Mutating a nanobody against a DUF2958 domain-containing protein

The target is a DUF2958 domain-containing protein: MWNTPTPEQLATIPRLYETEHIPMKDKIVHFHFFIGGCDWFVVEFDGVDTFFGFAILHGDLRNAEWGYASLNELKSIKAKGYLEIDCDFYWKPRPAWQVELICKAQGWPFTTMNNSQKGENQWHTLPN

The starting nanobody, numbered sequentially along its chain: EVQLVESGGGVVQPGRSLRLSCAASGFTISNYSMHWVRQAPGKGLEWIGNIGARGGTKYNPSLKSLVTISRDDSTNTLYLQMNSLRAEDTAIYYCARLALIGGKFGGLTLEFDSWGKGTLVTVSS

In silico complex, binder last:
């Protein structure tokens, strides 16, 4: 993983089940991991390996879903050193309803053009 | 049905350029890492390069100055531009899709899960 979160950054994430009382759309996405057209958006982490988040494989929005995954497994995915999992270096924690890919997959409204966040939306909501 | 169809191969003289195409169907090309691979007569597979879902490219260091990979998302087509062709560039050229196989939350591996049948390029003086 080329841009790995620091232990300090990982320590700031709610533990598993700590946000269970918060609606999915309001859960804060702390990290975005990606590889080869696949995306994981992290909202909870057990401090060691297991995170809870939203996963999209190859843009398949219909089958995108919330679930539990292993950070160490994601770190182990490699192709000849030319493709490995990465993390958005400049990701700003934000609620899931502010993440375009999640909104598209969940059927939630998303707008890109109505405030001072236009530049941020351009960097974080454009398809990669 | 996922399909990849290469075209543009043929006989070319040394020093010339050639552009190969790979028409993809059954999936959206920009949702995958797409690769070009070649096999010269009597040799193993040689990786040429890829274009990632985010548009970034990487190349085999030995070929980097000679090739360019691009794609056109509106036509769902992958391209390989080859310049200054040499006799050693004679090969069957394949495009391939690299996919993350398994469950979204476990059992994940990267695999080339779809290949074209290839297009032959012969560089002959």

All structures here are computed, and every binding outcome is judged from them rather than measured.

Would Asn31Leu in the nanobody's CDR1 be a gain or a loss for binding? A large predicted loss. Asn31 rests against target His58 and hydrogen bonds with it, using backbone atoms on both sides. With leucine, the nanobody cannot be placed reliably on the target. Leucine's side chain cannot hydrogen bond, which may be why.

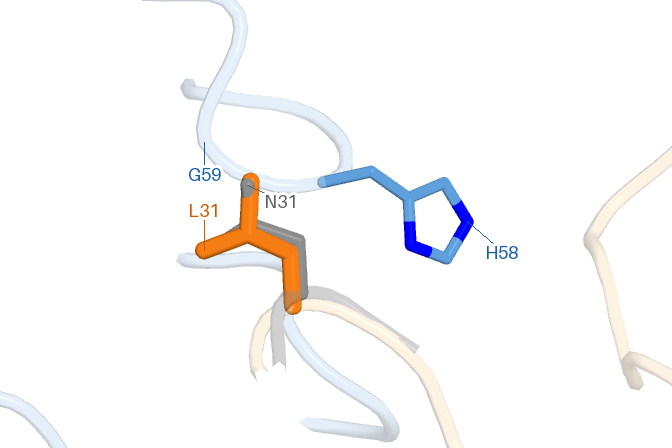
Asn31Leu laid onto the earlier pose, with the old side chain gray, the new one orange, and target His58 and Gly59 blue. Throughout, dashed lines are the polar contacts of just the one model drawn; a bond that most other predictions lack is treated as absent in the text.

Should I worry that Ala53Ile in CDR2 might harm binding? Yes, binding is predicted to worsen. Ala53 only grazes target Gly36, Gly37 and Asn128, while isoleucine presses against Gly36. A bulky, branched side chain may be hard to accommodate so near this loop's backbone.

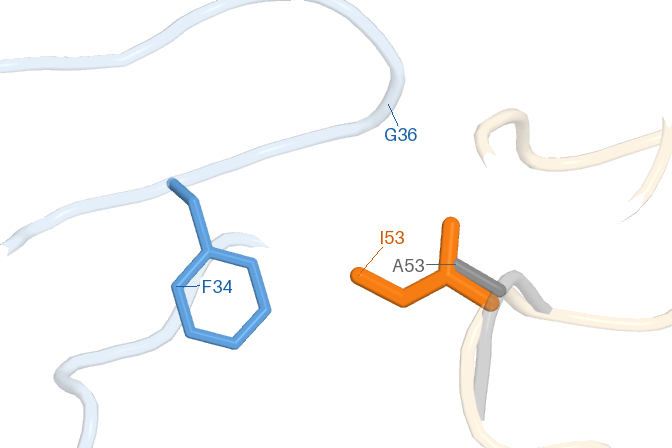
Ala53Ile near target Phe34 and Gly36, with the old binder laid onto the new pose.

Briefly, what does Ala53Ser do to binding? It has no appreciable predicted effect, so alanine stays. Serine replaces those glancing contacts with a hydrogen bond to the backbone of target Gly37. It seems small enough to fit, but the bond may only repay the cost of taking its hydroxyl out of water.

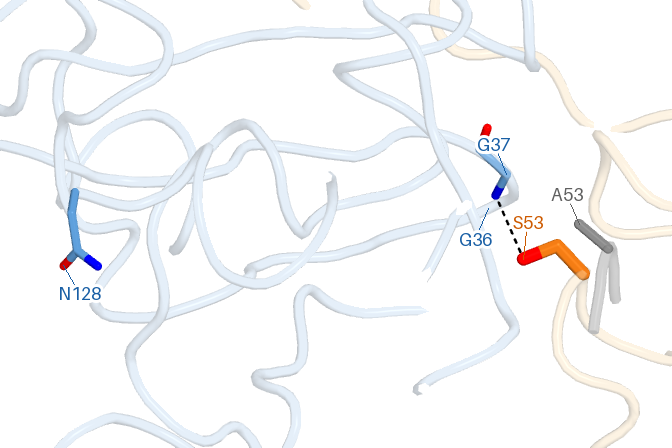
Ala53Ser with target Gly36, Gly37 and Asn128.

Relative to the working design, is the mutant with Arg54Gly in CDR2 and Leu100Lys in CDR3 a tighter or a looser binder? Far looser, by prediction. Arg54 lies against target Phe34 and forms salt bridges with Asp39 and Asp88. The nanobody's Leu100 nestles among target Cys38, Trp40 and Ile77, and its backbone bonds to His58. The mutant has no dependable bound structure. Losing charge pairs and pushing a charge into a nonpolar patch could each hurt, and this mutant cannot separate them.

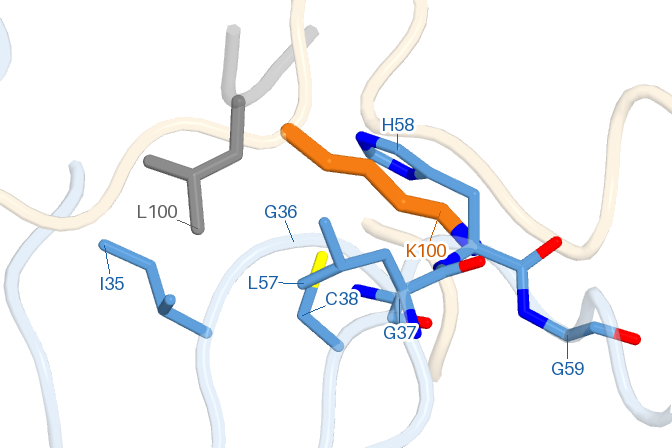
Leu100Lys laid onto the earlier pose, with target Ile35 to Cys38 and Leu57 to Gly59.

Is the mutant with Thr28Ser in CDR1 and Lys104Pro in CDR3 a stronger binder? Yes, it is predicted to be stronger, and both mutations enter the working design. Position 28 makes no lasting target contact either way. Proline keeps lysine's backbone bond to target Trp40 and its packing against Ala55 and Leu57, while giving up a hydrogen bond to Asn63 and the salt bridge and packing with Glu65. The contacts do not explain the gain, though proline might stiffen the loop in a useful shape.

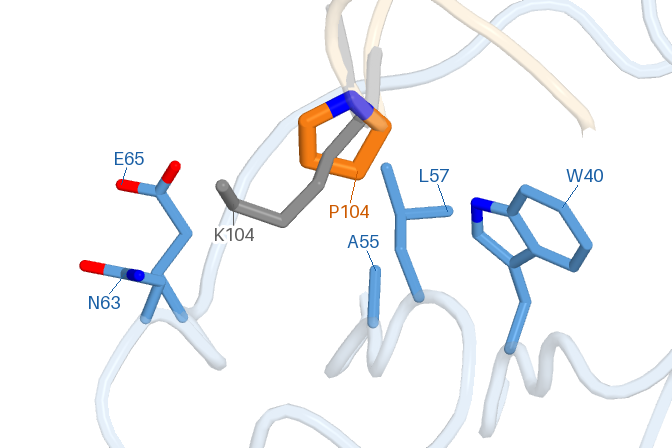
Lys104Pro with target Trp40, Ala55, Leu57, Asn63 and Glu65.

Would Gly56Tyr in CDR2 be a gain or a loss? A loss in computed binding. Neither residue touches the target consistently, yet the backbone bond from nanobody Leu108 to target Glu73 disappears. The effect looks indirect: glycine may allow a loop shape that tyrosine resists.

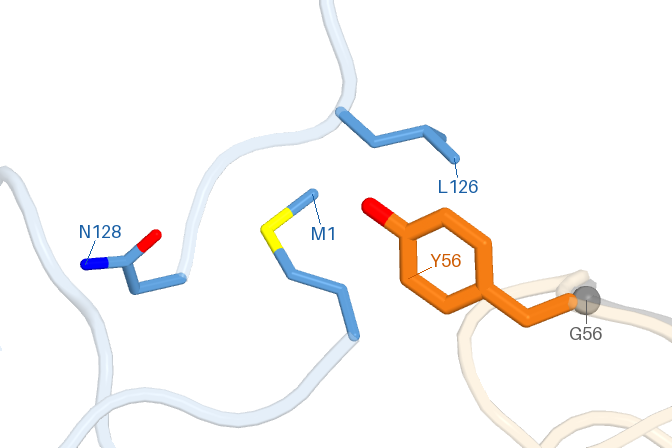
Gly56Tyr with target Met1, Leu126 and Asn128.

Is there reason to fear that Phe105Leu in CDR3 will wreck binding? No, it is expected to enhance it, and it joins the working design. Phenylalanine spreads over target Ala55 and the strand from Glu65 to Ala69, whereas leucine touches just Glu65 and Gly67. Meanwhile, nanobody Pro104 gains contact with target Glu65, and nanobody Leu108 with target Leu57. The smaller nonpolar side chain may let its neighbours settle closer.

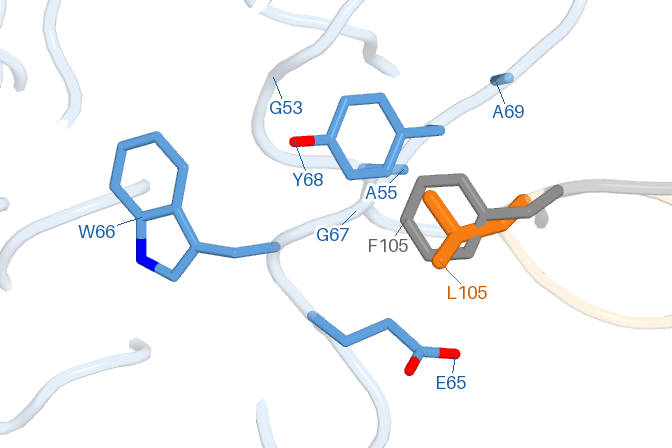
Phe105Leu with target Ala55 and Glu65 to Ala69.

In short, how does the reversal Pro104Lys affect binding? It impairs predicted binding. Lysine keeps the backbone bond to target Trp40 and the contacts with Leu57 and Glu65. It also touches and hydrogen bonds to Asn63, but loses Ala55, and its earlier salt bridge does not return. With the nanobody's Ser28 unchanged, this comparison credits proline itself.

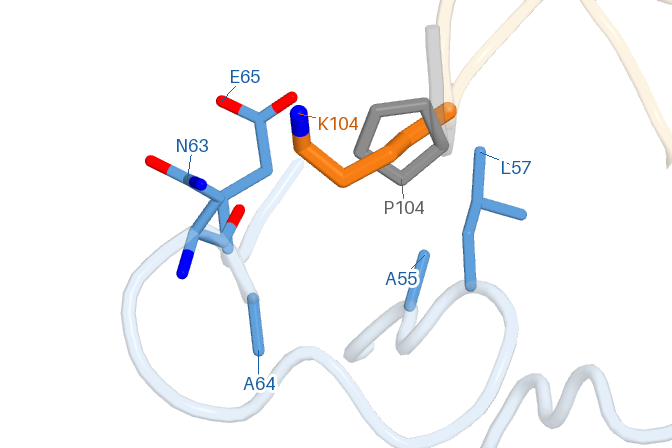
Pro104Lys with target Ala55, Leu57 and Asn63 to Glu65.

Does the Leu105Arg mutant bind more tightly or more loosely than the working design? More loosely, as modelled. Arginine retains leucine's contacts with target Glu65 and Gly67 and adds a salt bridge to Glu65. Elsewhere, nanobody Asn50 gains a hydrogen bond to target Tyr82, and nanobody Ala53 and Arg54 bond to target Glu84, but nanobody Leu110 leaves target Ile77. The interface appears to shift, and the new polar contacts may not make up for the lost nonpolar packing.

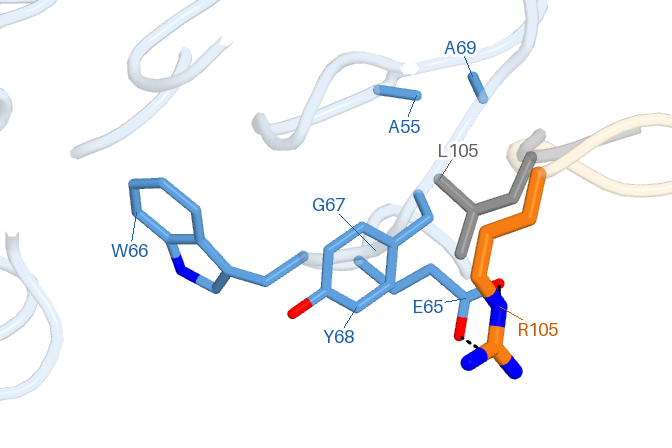
Leu105Arg with target Ala55 and Glu65 to Ala69.

Is the Pro104Ile mutant a stronger binder than the working design? No, it is predicted to be weaker. Isoleucine still meets target Ala55, Leu57 and Glu65, but the backbone bond to Trp40 is gone, and nanobody Leu108 parts from target Leu57. This suggests that backbone geometry matters here beyond simple hydrophobicity.

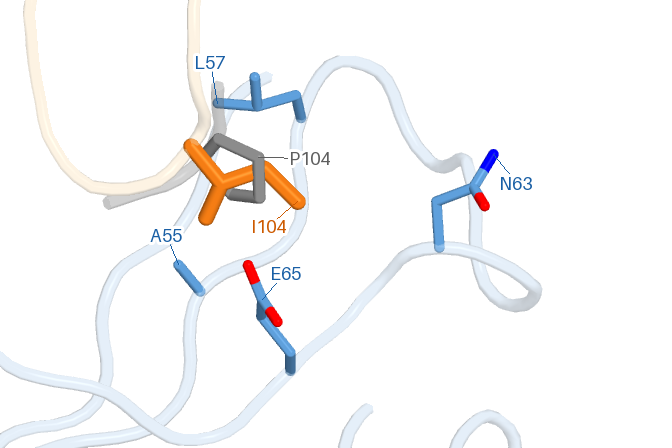
Pro104Ile with target Ala55, Leu57, Asn63 and Glu65.

Would binding gain or lose from Tyr32Arg in CDR1? It is predicted to lose. Arginine leans on target His58 as tyrosine does, but the nanobody's Asn31 loses its packing and hydrogen bonds with that histidine. New contacts from nanobody Asn50 and Lys58 to target Asn128 apparently do not compensate. The aromatic ring may help hold CDR1 in position.

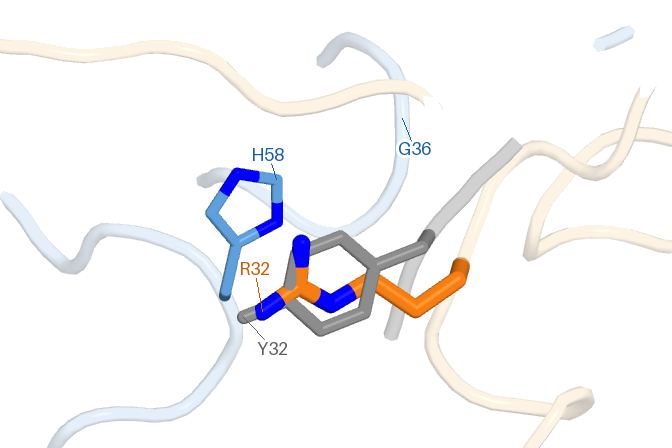
Tyr32Arg with target Gly36 and His58.

Should I be concerned about Pro104Leu? Yes, binding is expected to suffer. Leucine covers target Ala55, Leu57 and Glu65, as proline does, and reaches Ala64 too. As with isoleucine, however, the backbone bond to target Trp40 is lost, along with nanobody Leu108's contact with target Leu57. Extra packing seems a poor substitute for proline's constraint on the loop.

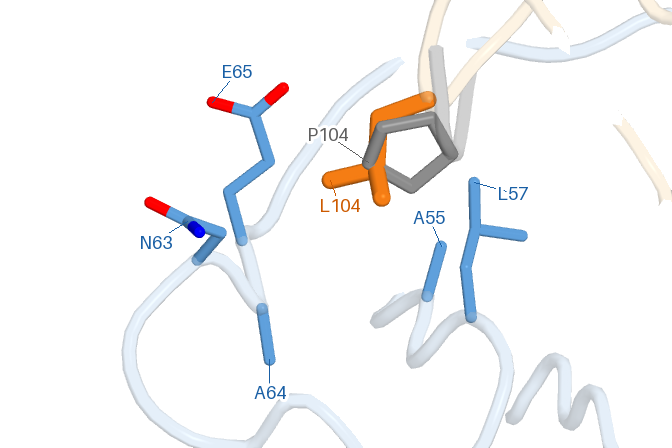
Pro104Leu with target Ala55, Leu57 and Asn63 to Glu65.

Briefly, what does Leu100Lys alone do to binding? It severely impairs it in the prediction. In the working design, Leu100 sits against target Cys38 and Ile77 and bonds through its backbone to His58. With lysine, no trustworthy bound arrangement emerges, probably because burying a charge there is costly. This mutation could account for the earlier double mutant's result, so the cost of Arg54Gly remains unknown.

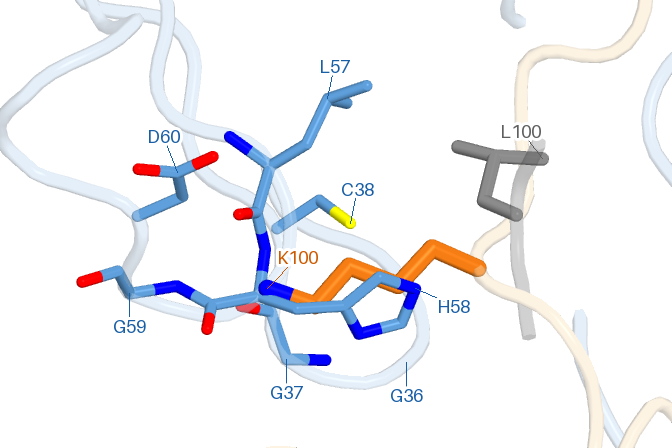
Leu100Lys laid onto the earlier pose, with target Gly36 to Cys38 and Leu57 to Asp60.

Is the mutant with Tyr32Val in CDR1 and Gly107His in CDR3 tighter or looser than the working design? Its computed binding is looser. Valine still touches target His58, and the new histidine keeps glycine's backbone bond to target Glu73. Nanobody Ala99 and Leu100 even gain contacts with target His58 and Ile35, respectively. The contacts leave the loss unexplained, and neither mutation can be singled out.

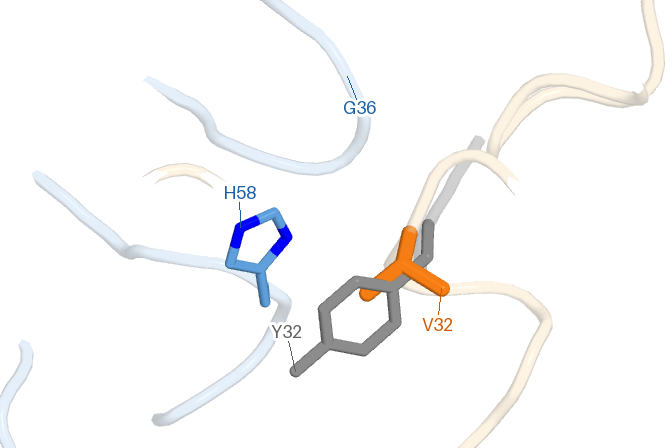
Tyr32Val with target Gly36 and His58.

Does Gly106Glu in CDR3 make a stronger binder? No, a weaker one is predicted. Gly106 just brushes target Glu73. Glutamate finds no stable partner, and the nanobody's Gly107 loses its backbone bond to Glu73, although nanobody Leu98 gains contact with target Tyr82. Repulsion between the glutamates, or the loss of glycine's flexibility, could be responsible.

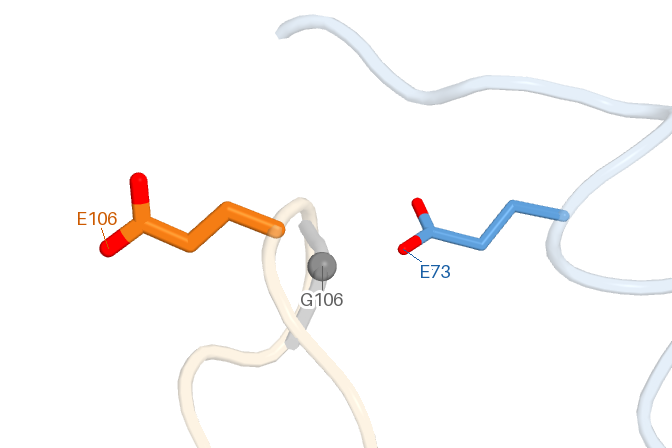
Gly106Glu with target Glu73.

Which design comes out best overall? The one carrying Thr28Ser, Lys104Pro and Phe105Leu. It is predicted to bind better than the starting nanobody, with moderate confidence in its modelled interface.

Its sequence is: EVQLVESGGGVVQPGRSLRLSCAASGFSISNYSMHWVRQAPGKGLEWIGNIGARGGTKYNPSLKSLVTISRDDSTNTLYLQMNSLRAEDTAIYYCARLALIGGPLGGLTLEFDSWGKGTLVTVSS

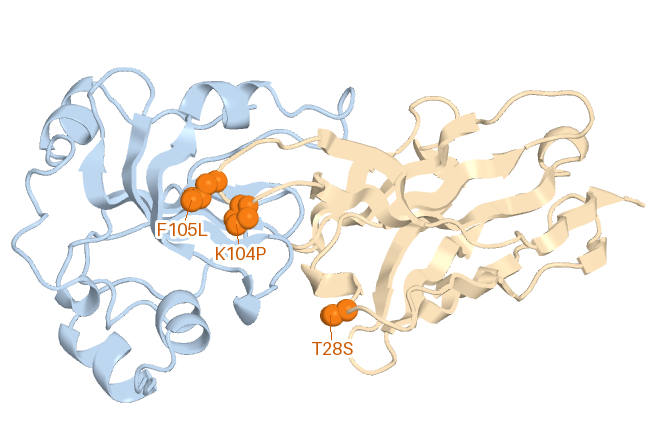
The final complex, with the target pale blue, the nanobody pale orange, and the Thr28Ser, Lys104Pro and Phe105Leu side chains as orange spheres.

So what does this target want from a binder? The predictions favor a largely nonpolar CDR3 held by backbone hydrogen bonds to target Trp40, His58 and Glu73. Nanobody leucines at 100, 108 and 110 gather around target Ile77. Proline suits position 104 better than lysine, isoleucine or leucine, and leucine suits 105 better than phenylalanine or arginine. In CDR1, the predictions favor polar Asn31 and aromatic Tyr32 against target His58. The best design also keeps nanobody Arg54 paired with target Asp39, and nanobody His35 and Trp47 against target Tyr82, though none of these is tested alone.

What should be avoided? Above all, the predictions disfavor lysine at nanobody position 100 and leucine at 31. They also favor keeping small residues small: alanine or serine at 53, and glycine at 56 and 106. An added salt bridge or extra packing does not guarantee better predicted binding, particularly when existing contacts are lost along the way.